A tryptophan on a loop is the landmark of the site we are looking at, on a universal stress protein from Clostridium tyrobutyricum. Our binder is a minibinder of 70 residues. Every structure and outcome here comes from a structural model, so each is plausible but untested by experiment.

Here is the target: MYIIFEPIINGVYNNRVINIHGKTHFTKINKITSYNNIALALDFTKNDGAVLSHAVNLAKKDTILILIHVIESAGASIYGTQVNDSETQNDRKRLNFYVEQLTKLGIKNSIYEVGYWKAEKSIAEIVEKQSADLLILGTHGHKGITDILFETVTDKVKHKITIPILIAR

And here is the starting binder: QEEIKLDRKTYKLMDEFLDQNKEYREFVKKLDPASGYGYYAYIKELRKLFEKYRPEIDEYVRKKKEEEKQ

Computed backbone of the complex, before any changes:
């Protein structure tokens, strides 16, 4: 096909080929091979089972699991580091128990963090601090799940949580 | 004086008082959900508000715990 004839012939033929198939827009699908740092929002209810199970399924050899629990209390944000704060100490024990269970399942790289007061802000800061590339939430048990989802879909908070969020059932 | 046990129940009662407090409710409305740089500053301001109302918070917690024993 010569260049002189190509513009006219290709224009008509390409339009007909496009119109015959309709306006098909093929999105390139790229395989996501792994997540490096997976953050888990845990509330010590039955919802944790789904969150942990999906994290185990997605984890690879070098994946770090970051187990997050937020104590949604203004009082706890003030007192949470004191020696007589049994709520924080109990929650650390519960998170350590999960780390032990994950180790028994072959997960070598689990850490935990306790946040305080506002779940959405605490989780966002931990996600950023730990460079998480996936956040897993349960369907219930967190007051801040709606606020987390709201922050990720609004243009006003573009820099809060920009990573994928998996809502586990 | 007996040491206050900082447990889930105590925190819940503190939060109940704060949720009824007009100044706290207005403070929470001013939180910028987008500001990562502001979160520790908000906690610092929350501490000031808590200390302002500390006698009332402590009394509320004490009274509510006594009501539960009856």
């Amino acid at each position: 096909m010569y260049i002189i004839f190509e513009p006219i012939i290709n224009g008509v033929y390409n339009n007909r080929v496009i119109n015959i198939h309709g306006k098909t827009h093929f999105t390139k699908i790229n395989k996501i091979t792994s997540y490096n740092n997976i953050a888990l929002a845990l509330d010590f209810t039955k919802n944790d089972g789904a969150v942990l199970s999906h994290a185990v399924n997605l984890a690879k050899k070098d994946t770090i699991l970051i187990l997050i629990h937020v104590i949604e209390s203004a009082g706890a944000s003030i007192y949470g580091t004191q020696v007589n704060d049994s709520e924080t100490q109990n929650d650390r024990k519960r998170l350590n128990f999960y780390v032990e269970q994950l180790t028994k399942l072959g997960i070598k790289n689990s850490i935990y963090e306790v946040g305080y007061w506002k779940a959405e802000k605490s989780i966002a800061e931990i996600v950023e601090k730990q460079s998480a590339d996936l956040l897993i939430l349960g369907t219930h048990g967190h007051k801040g799940i709606t606020d987390i989802l709201f922050e990720t879909v609004t243009d006003k908070v573009k820099h809060k949580i920009t990573i994928p969020i998996l809502i586990a059932r | 004086q007996e040491e206050i046990k900082l447990d889930r129940k105590t925190y819940k009662l503190m939060d109940e008082f704060l949720d009824q407090n007009k100044e706290y409710r207005e403070f929470v409305k001013k939180l910028d959900p987008a500001s990562g740089y502001g979160y520790y500053a908000y906690i610092k301001e929350l501490r000031k508000l808590f200390e302002k109302y500390r006698p009332e918070i402590d009394e509320y917690v004490r009274k509510k715990k006594e009501e539960e024993k009856q």

That tryptophan is the target's Trp117, and the binder's second and third helices gather around it. The binder's first helix lies along the target's Ala74 to Tyr79, while its opening loop follows the target's Asn84 to Glu87. Each trial starts from the best design so far.

## Trial 1: Positions 6, 24, 28 and 34

We begin with Leu6 to Asn, Tyr24 to Val, Val28 to Tyr and Ala34 to Lys. Predicted affinity decreases sharply, and the binder can no longer be placed reliably. Leu6 normally rests against the target's Tyr79, and Tyr24 hydrogen-bonds to the target's Trp117. Disturbing either could hurt, but we cannot separate the substitutions. We keep the starting design.

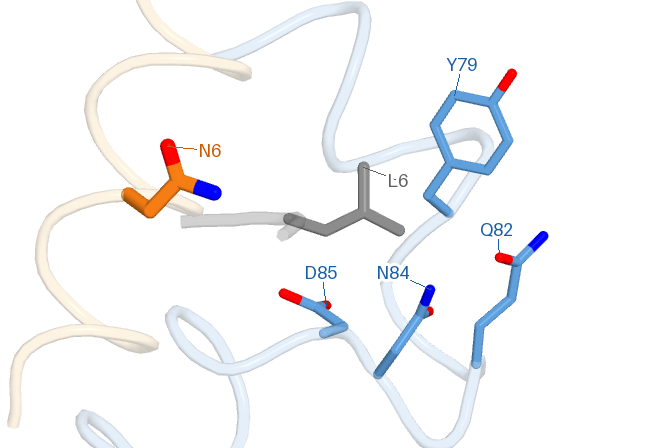
Leu6 to Asn on the earlier pose, near Tyr79, Asn84 and Asp85, with the old side chain gray, the new one orange and target residues blue. The close-ups each come from a single predicted structure, whose polar contacts are dashed; the text counts only contacts that most of the models share.

## Trial 2: Position 33

With Pro33 to Ala, in the second helix, predicted affinity increases. The proline only grazes the target, and alanine makes no lasting contact. Elsewhere, though, binder Tyr24 settles against target Trp117, and binder Leu31 reaches target Lys121. Perhaps removing proline's rigid ring lets the backbone adjust. We carry Ala33 forward.

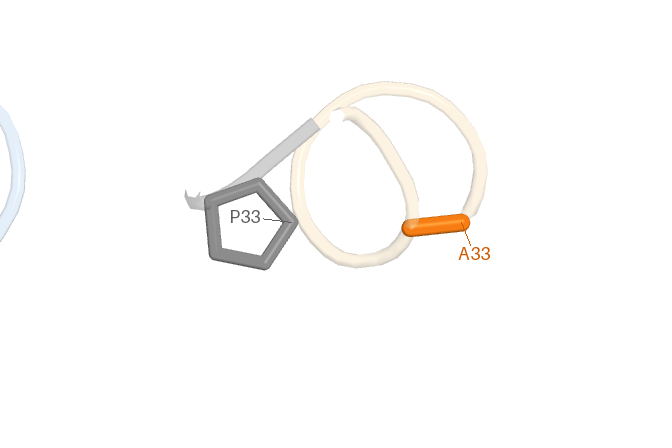
Pro33 to Ala, with the old binder overlaid on the new pose and no target residue near enough to draw.

## Trial 3: Positions 5, 6, 39 and 50

Next come Lys5 to Glu, Leu6 to Phe, Tyr39 to Leu and Phe50 to Leu. They bring a large decrease in predicted affinity, with no trustworthy pose. Leucine cannot supply Tyr39's hydrogen bonds to the backbone of target Tyr116 and Lys118, and it offers target Ile78 and Tyr79 less surface than Phe50 does. Either might contribute. We keep none of these substitutions.

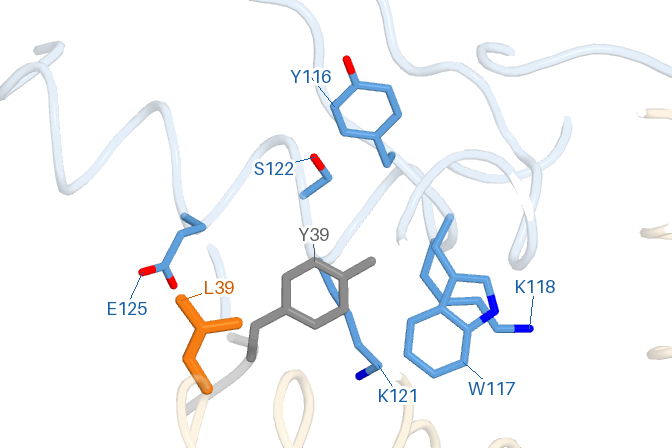
Tyr39 to Leu on the earlier pose, near target Tyr116, Trp117, Lys118 and Ser122.

## Trial 4: Position 42

Changing Tyr42 to Glu, in the third helix, decreases predicted affinity. The tyrosine just brushes target Trp117, whereas glutamate forms a salt bridge with target Lys121. But the binder's Tyr24 loses its packing against Trp117, and its Leu31 leaves target Lys118 and Lys121. The new charge pair apparently cannot repay that, so Tyr42 stays.

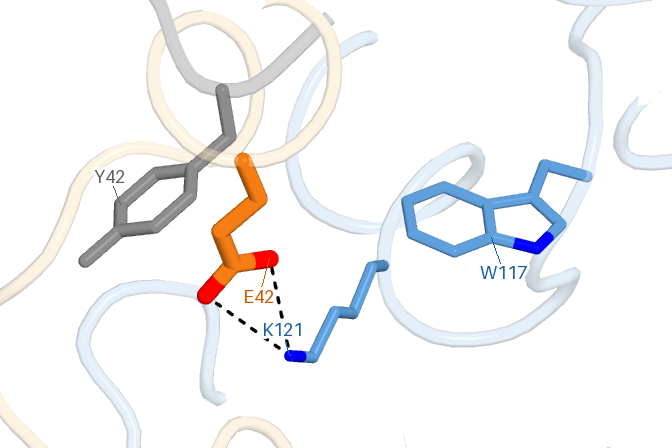
Tyr42 to Glu beside target Trp117 and Lys121.

## Trial 5: Position 24

Now take Tyr24 to Ala, in the second helix. Predicted affinity decreases. Tyrosine touches target Ala74 and both packs against and hydrogen-bonds to Trp117, while alanine holds neither. The binder's Phe27 and Leu31 also come off the tryptophan, suggesting that Tyr24 helps organize the cluster. We retain it.

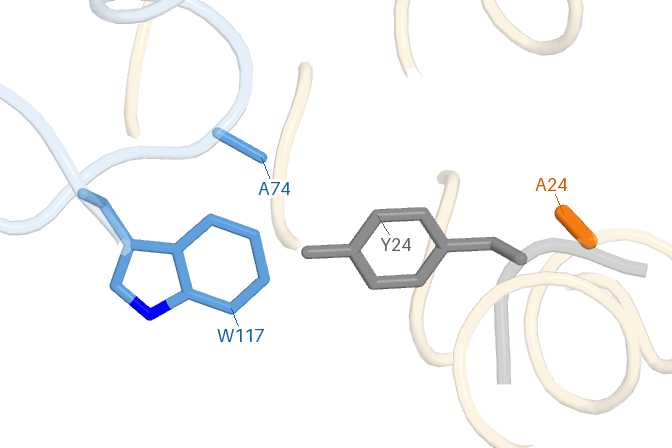
Tyr24 to Ala with target Ala74 and Trp117.

## Trial 6: Position 6

In the opening loop we change Leu6 to Tyr, and predicted affinity increases. Tyrosine keeps the contacts with target Tyr79, Asn84 and Asp85, along with backbone hydrogen bonds to Asn84 and Ser86, though the one to Glu87 goes. Binder Tyr11 gains a hydrogen bond to the backbone of target Gly80, and binder Phe50 reaches target Gly75. The ring may seat this region better. Tyr6 joins the best design so far.

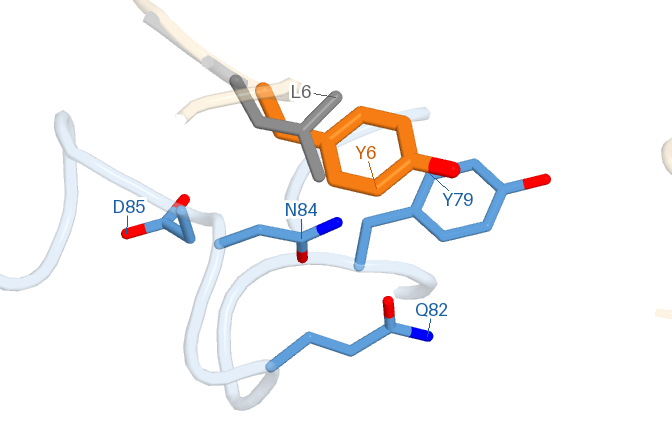
Leu6 to Tyr among target Tyr79, Gln82, Asn84 and Asp85.

## Trial 7: Position 31

What about Leu31 to His? Predicted affinity decreases steeply. From the second helix, leucine lies against target Trp117, Lys118 and Lys121, but histidine only skims Lys121. Binder Tyr39 also loses its hold on Trp117. Lysines have long hydrocarbon stems, so this patch probably suits leucine better than a polar ring. Leu31 remains.

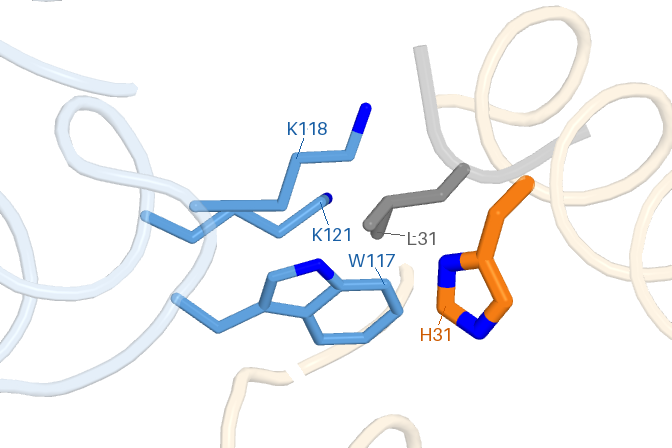
Leu31 to His with target Trp117, Lys118 and Lys121.

## Trial 8: Positions 19, 37, 40 and 43

Together, Asp19 to Glu, Tyr37 to Gly, Tyr40 to Pro and Ile43 to Leu increase predicted affinity. Positions 19 and 37 have no stable target contact before or after. Pro40 adds one with target Glu125, and Leu43 takes over isoleucine's place against Trp117. Glycine in a loop and proline near a helix's start may suit the turn into the third helix, but no single substitution can claim the gain. All four go forward.

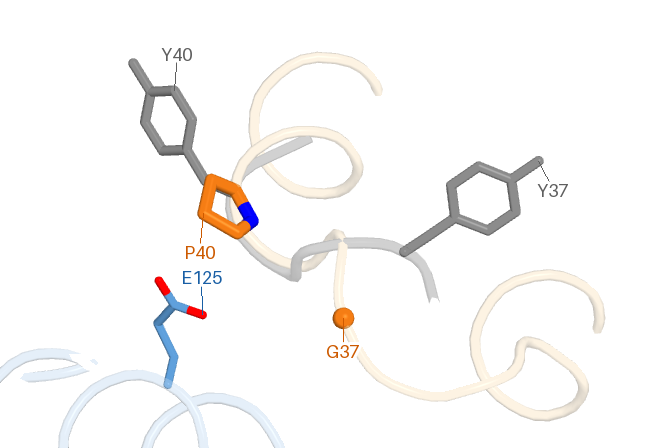
Tyr37 to Gly and Tyr40 to Pro near target Glu125, with the old binder overlaid on the new pose.

## Trial 9: Position 39

Here we change Tyr39 to Val, and predicted affinity decreases greatly. This third-helix tyrosine nestles among target Trp117, Lys118, Lys121 and Ser122, hydrogen-bonding to Ser122 and to the backbone of Tyr116 and Lys118. Valine merely grazes target Glu125. It likely lacks both the reach and the hydroxyl this spot favors, so we keep tyrosine.

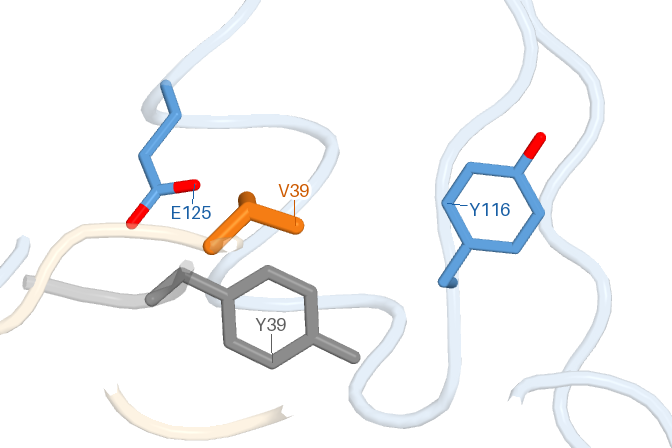
Tyr39 to Val near target Tyr116 and Glu125, with the old binder overlaid on the new pose.

## Trial 10: Position 43

One helical turn along, Leu43 to Asp produces a large decrease in predicted affinity. Packing against target Trp117 gives way to a salt bridge with target Lys121, and the binder shifts. As at position 42, pairing with that lysine seems a poor trade for nonpolar contact. Leu43 stays.

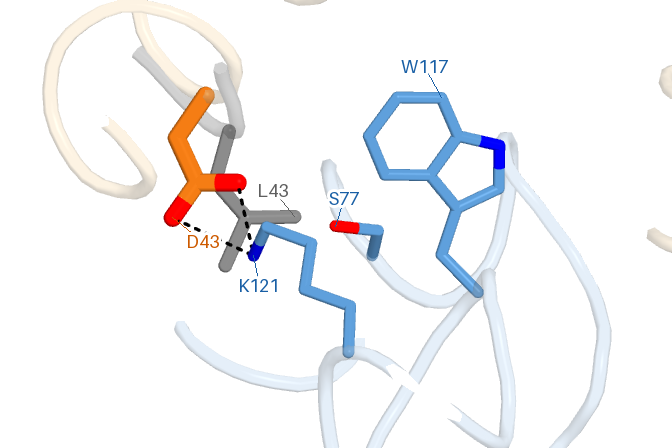
Leu43 to Asp with target Ser77, Trp117 and Lys121.

## Trial 11: Positions 4, 8, 31 and 54

Now we combine Ile4 to Val, Arg8 to Ala, Leu31 to Phe and Arg54 to Lys. Predicted affinity decreases sharply, and the pose becomes uncertain. Alanine cannot make Arg8's salt bridge to target Glu87, and phenylalanine might crowd Leu31's place beside Trp117. Without a dependable structure, the cause stays open, and we set the variant aside.

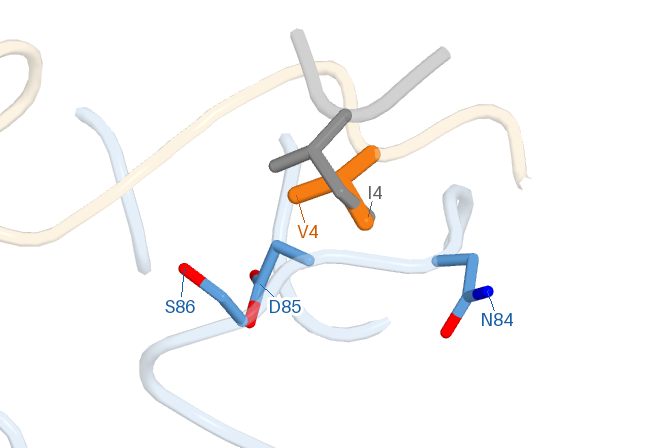
Ile4 to Val alongside target Asn84, Asp85 and Ser86.

## Trial 12: Positions 11, 15, 27 and 39

With Tyr11 to Ala, Asp15 to Gln, Phe27 to Ile and Tyr39 to Trp, predicted affinity decreases heavily, and no convincing complex emerges. In the first helix, Tyr11 normally hydrogen-bonds to target Asp85, and Asp15 to target Ser73 and the backbone of Ala74 and Gly75. Phe27 and Tyr39 both touch Trp117. Disturbing both patches is probably too much, and nothing is carried forward.

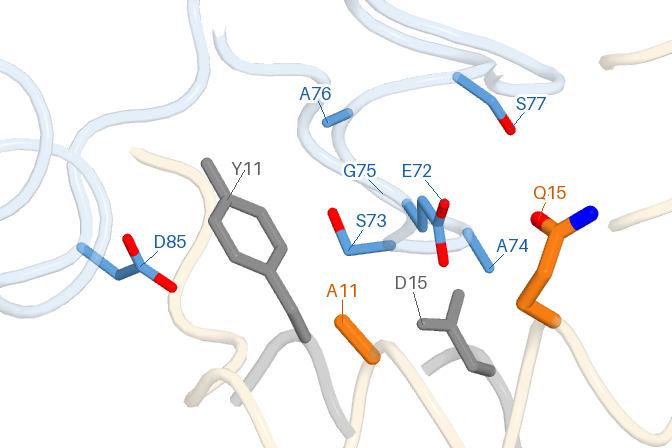
Tyr11 to Ala and Asp15 to Gln near target Ser73, Ala74, Gly75 and Asp85.

## Trial 13: Positions 2, 11, 46 and 51

This time the substitutions are Glu2 to Asp, Tyr11 to Arg, Leu46 to Val and Glu51 to Asp. The decrease in predicted affinity is large. Arg11 keeps target Ala76 and hydrogen-bonds to Thr88, but gives up tyrosine's bonds to Tyr79, Gly80 and Asp85. Val46 loses target Ala74, and Asp2 loses target Val83. Position 11 is a reasonable suspect, though it is not isolated. We discard the set.

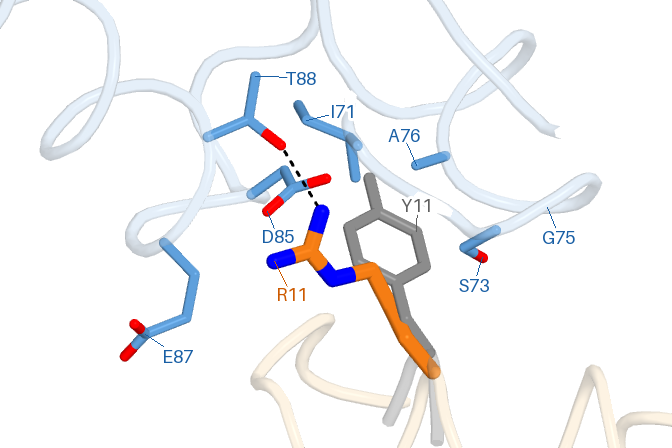
Tyr11 to Arg among target Ala76, Asp85, Glu87 and Thr88.

## Trial 14: Positions 36, 37, 40 and 46

Consider Gly36 to Lys, Gly37 to Trp, Pro40 to Tyr and Leu46 to Trp. Predicted affinity decreases steeply. Trp46 actually adds contacts, reaching target Ile78 and hydrogen-bonding to Ser77. However, Gly36's backbone hydrogen bond to target Lys158 disappears, and Tyr40 hardly meets target Glu125. Bulky residues may distort the turn, though we cannot apportion blame. The best design so far stands.

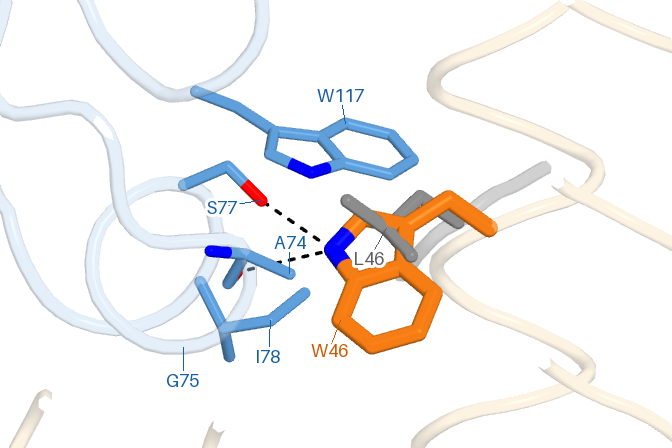
Leu46 to Trp with target Ala74, Ser77, Ile78 and Trp117.

## Trial 15: Position 33

Changing Ala33 to Arg leaves predicted affinity essentially unchanged. Neither residue holds a contact with the target. This fits the idea that the earlier gain here comes from removing proline. We stay with alanine.

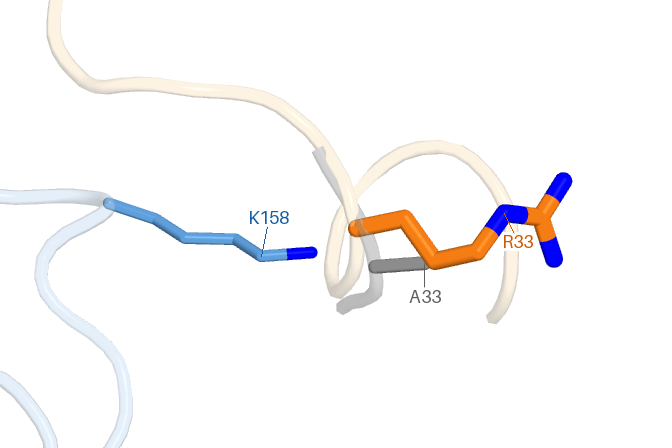
Ala33 to Arg near target Lys158.

## Trial 16: Position 47

When we change Arg47 to Ile, in the third helix, predicted affinity decreases. Arginine lies against target Ile78, which the shorter, branched isoleucine scarcely reaches. The binder's opening loop also loses contacts with target Val83 and Ser86. Reach may matter more here than greasiness, and we keep Arg47.

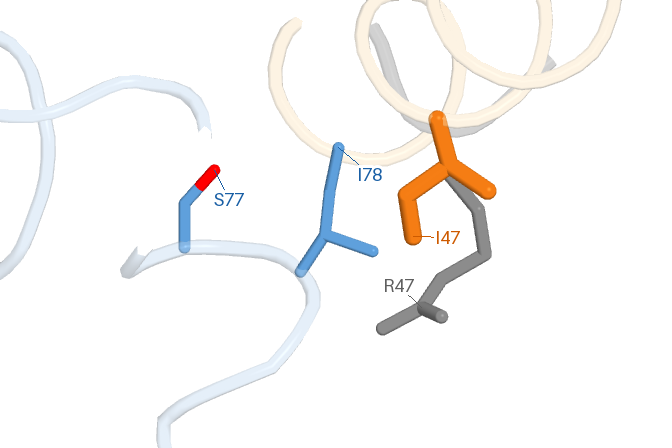
Arg47 to Ile beside target Ser77 and Ile78.

## What this target wants

The best design overall comes from trial 8, with predicted affinity far above the start. It carries Leu6 to Tyr, Asp19 to Glu, Pro33 to Ala, Tyr37 to Gly, Tyr40 to Pro and Ile43 to Leu.

Here is its sequence: QEEIKYDRKTYKLMDEFLEQNKEYREFVKKLDAASGGGYPAYLKELRKLFEKYRPEIDEYVRKKKEEEKQ

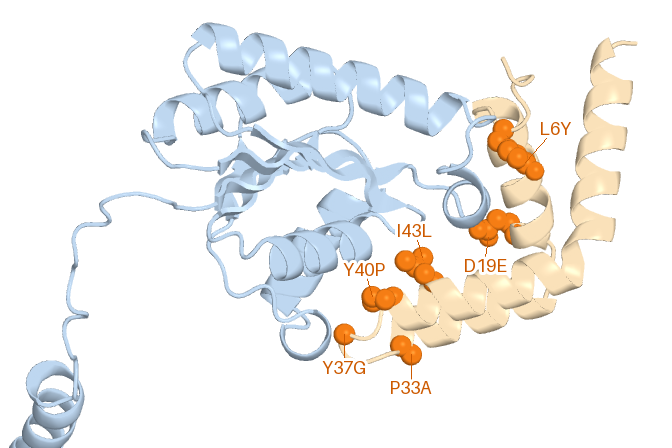
The final complex, with the target pale blue, the binder pale orange and side chains that differ from the start as orange spheres.

Around the target's Trp117, the predictions favor an aromatic and aliphatic enclosure: hydrogen-bonding tyrosines at binder positions 24 and 39, and leucines at 31 and 43. Single substitutions support each of these, while Phe27 and Leu46 complete the modelled cluster.

Along the target's Ser73 to Glu87, they favor tyrosine at binder position 6, with its loop paired to the target's backbone, and a long side chain at 47. The binder's Tyr11 and Asp15 supply hydrogen bonds there, Arg8 a salt bridge and Phe50 a nonpolar face, though these are only tested in combinations.

Between the binder's second and third helices, the predictions favor no proline at 33 and, less certainly, glycines at 36 and 37 leading into Pro40. They argue against shrinking the tyrosines at 24 and 39, putting histidine at 31, or trading the packing around Trp117 for a salt bridge to the target's Lys121.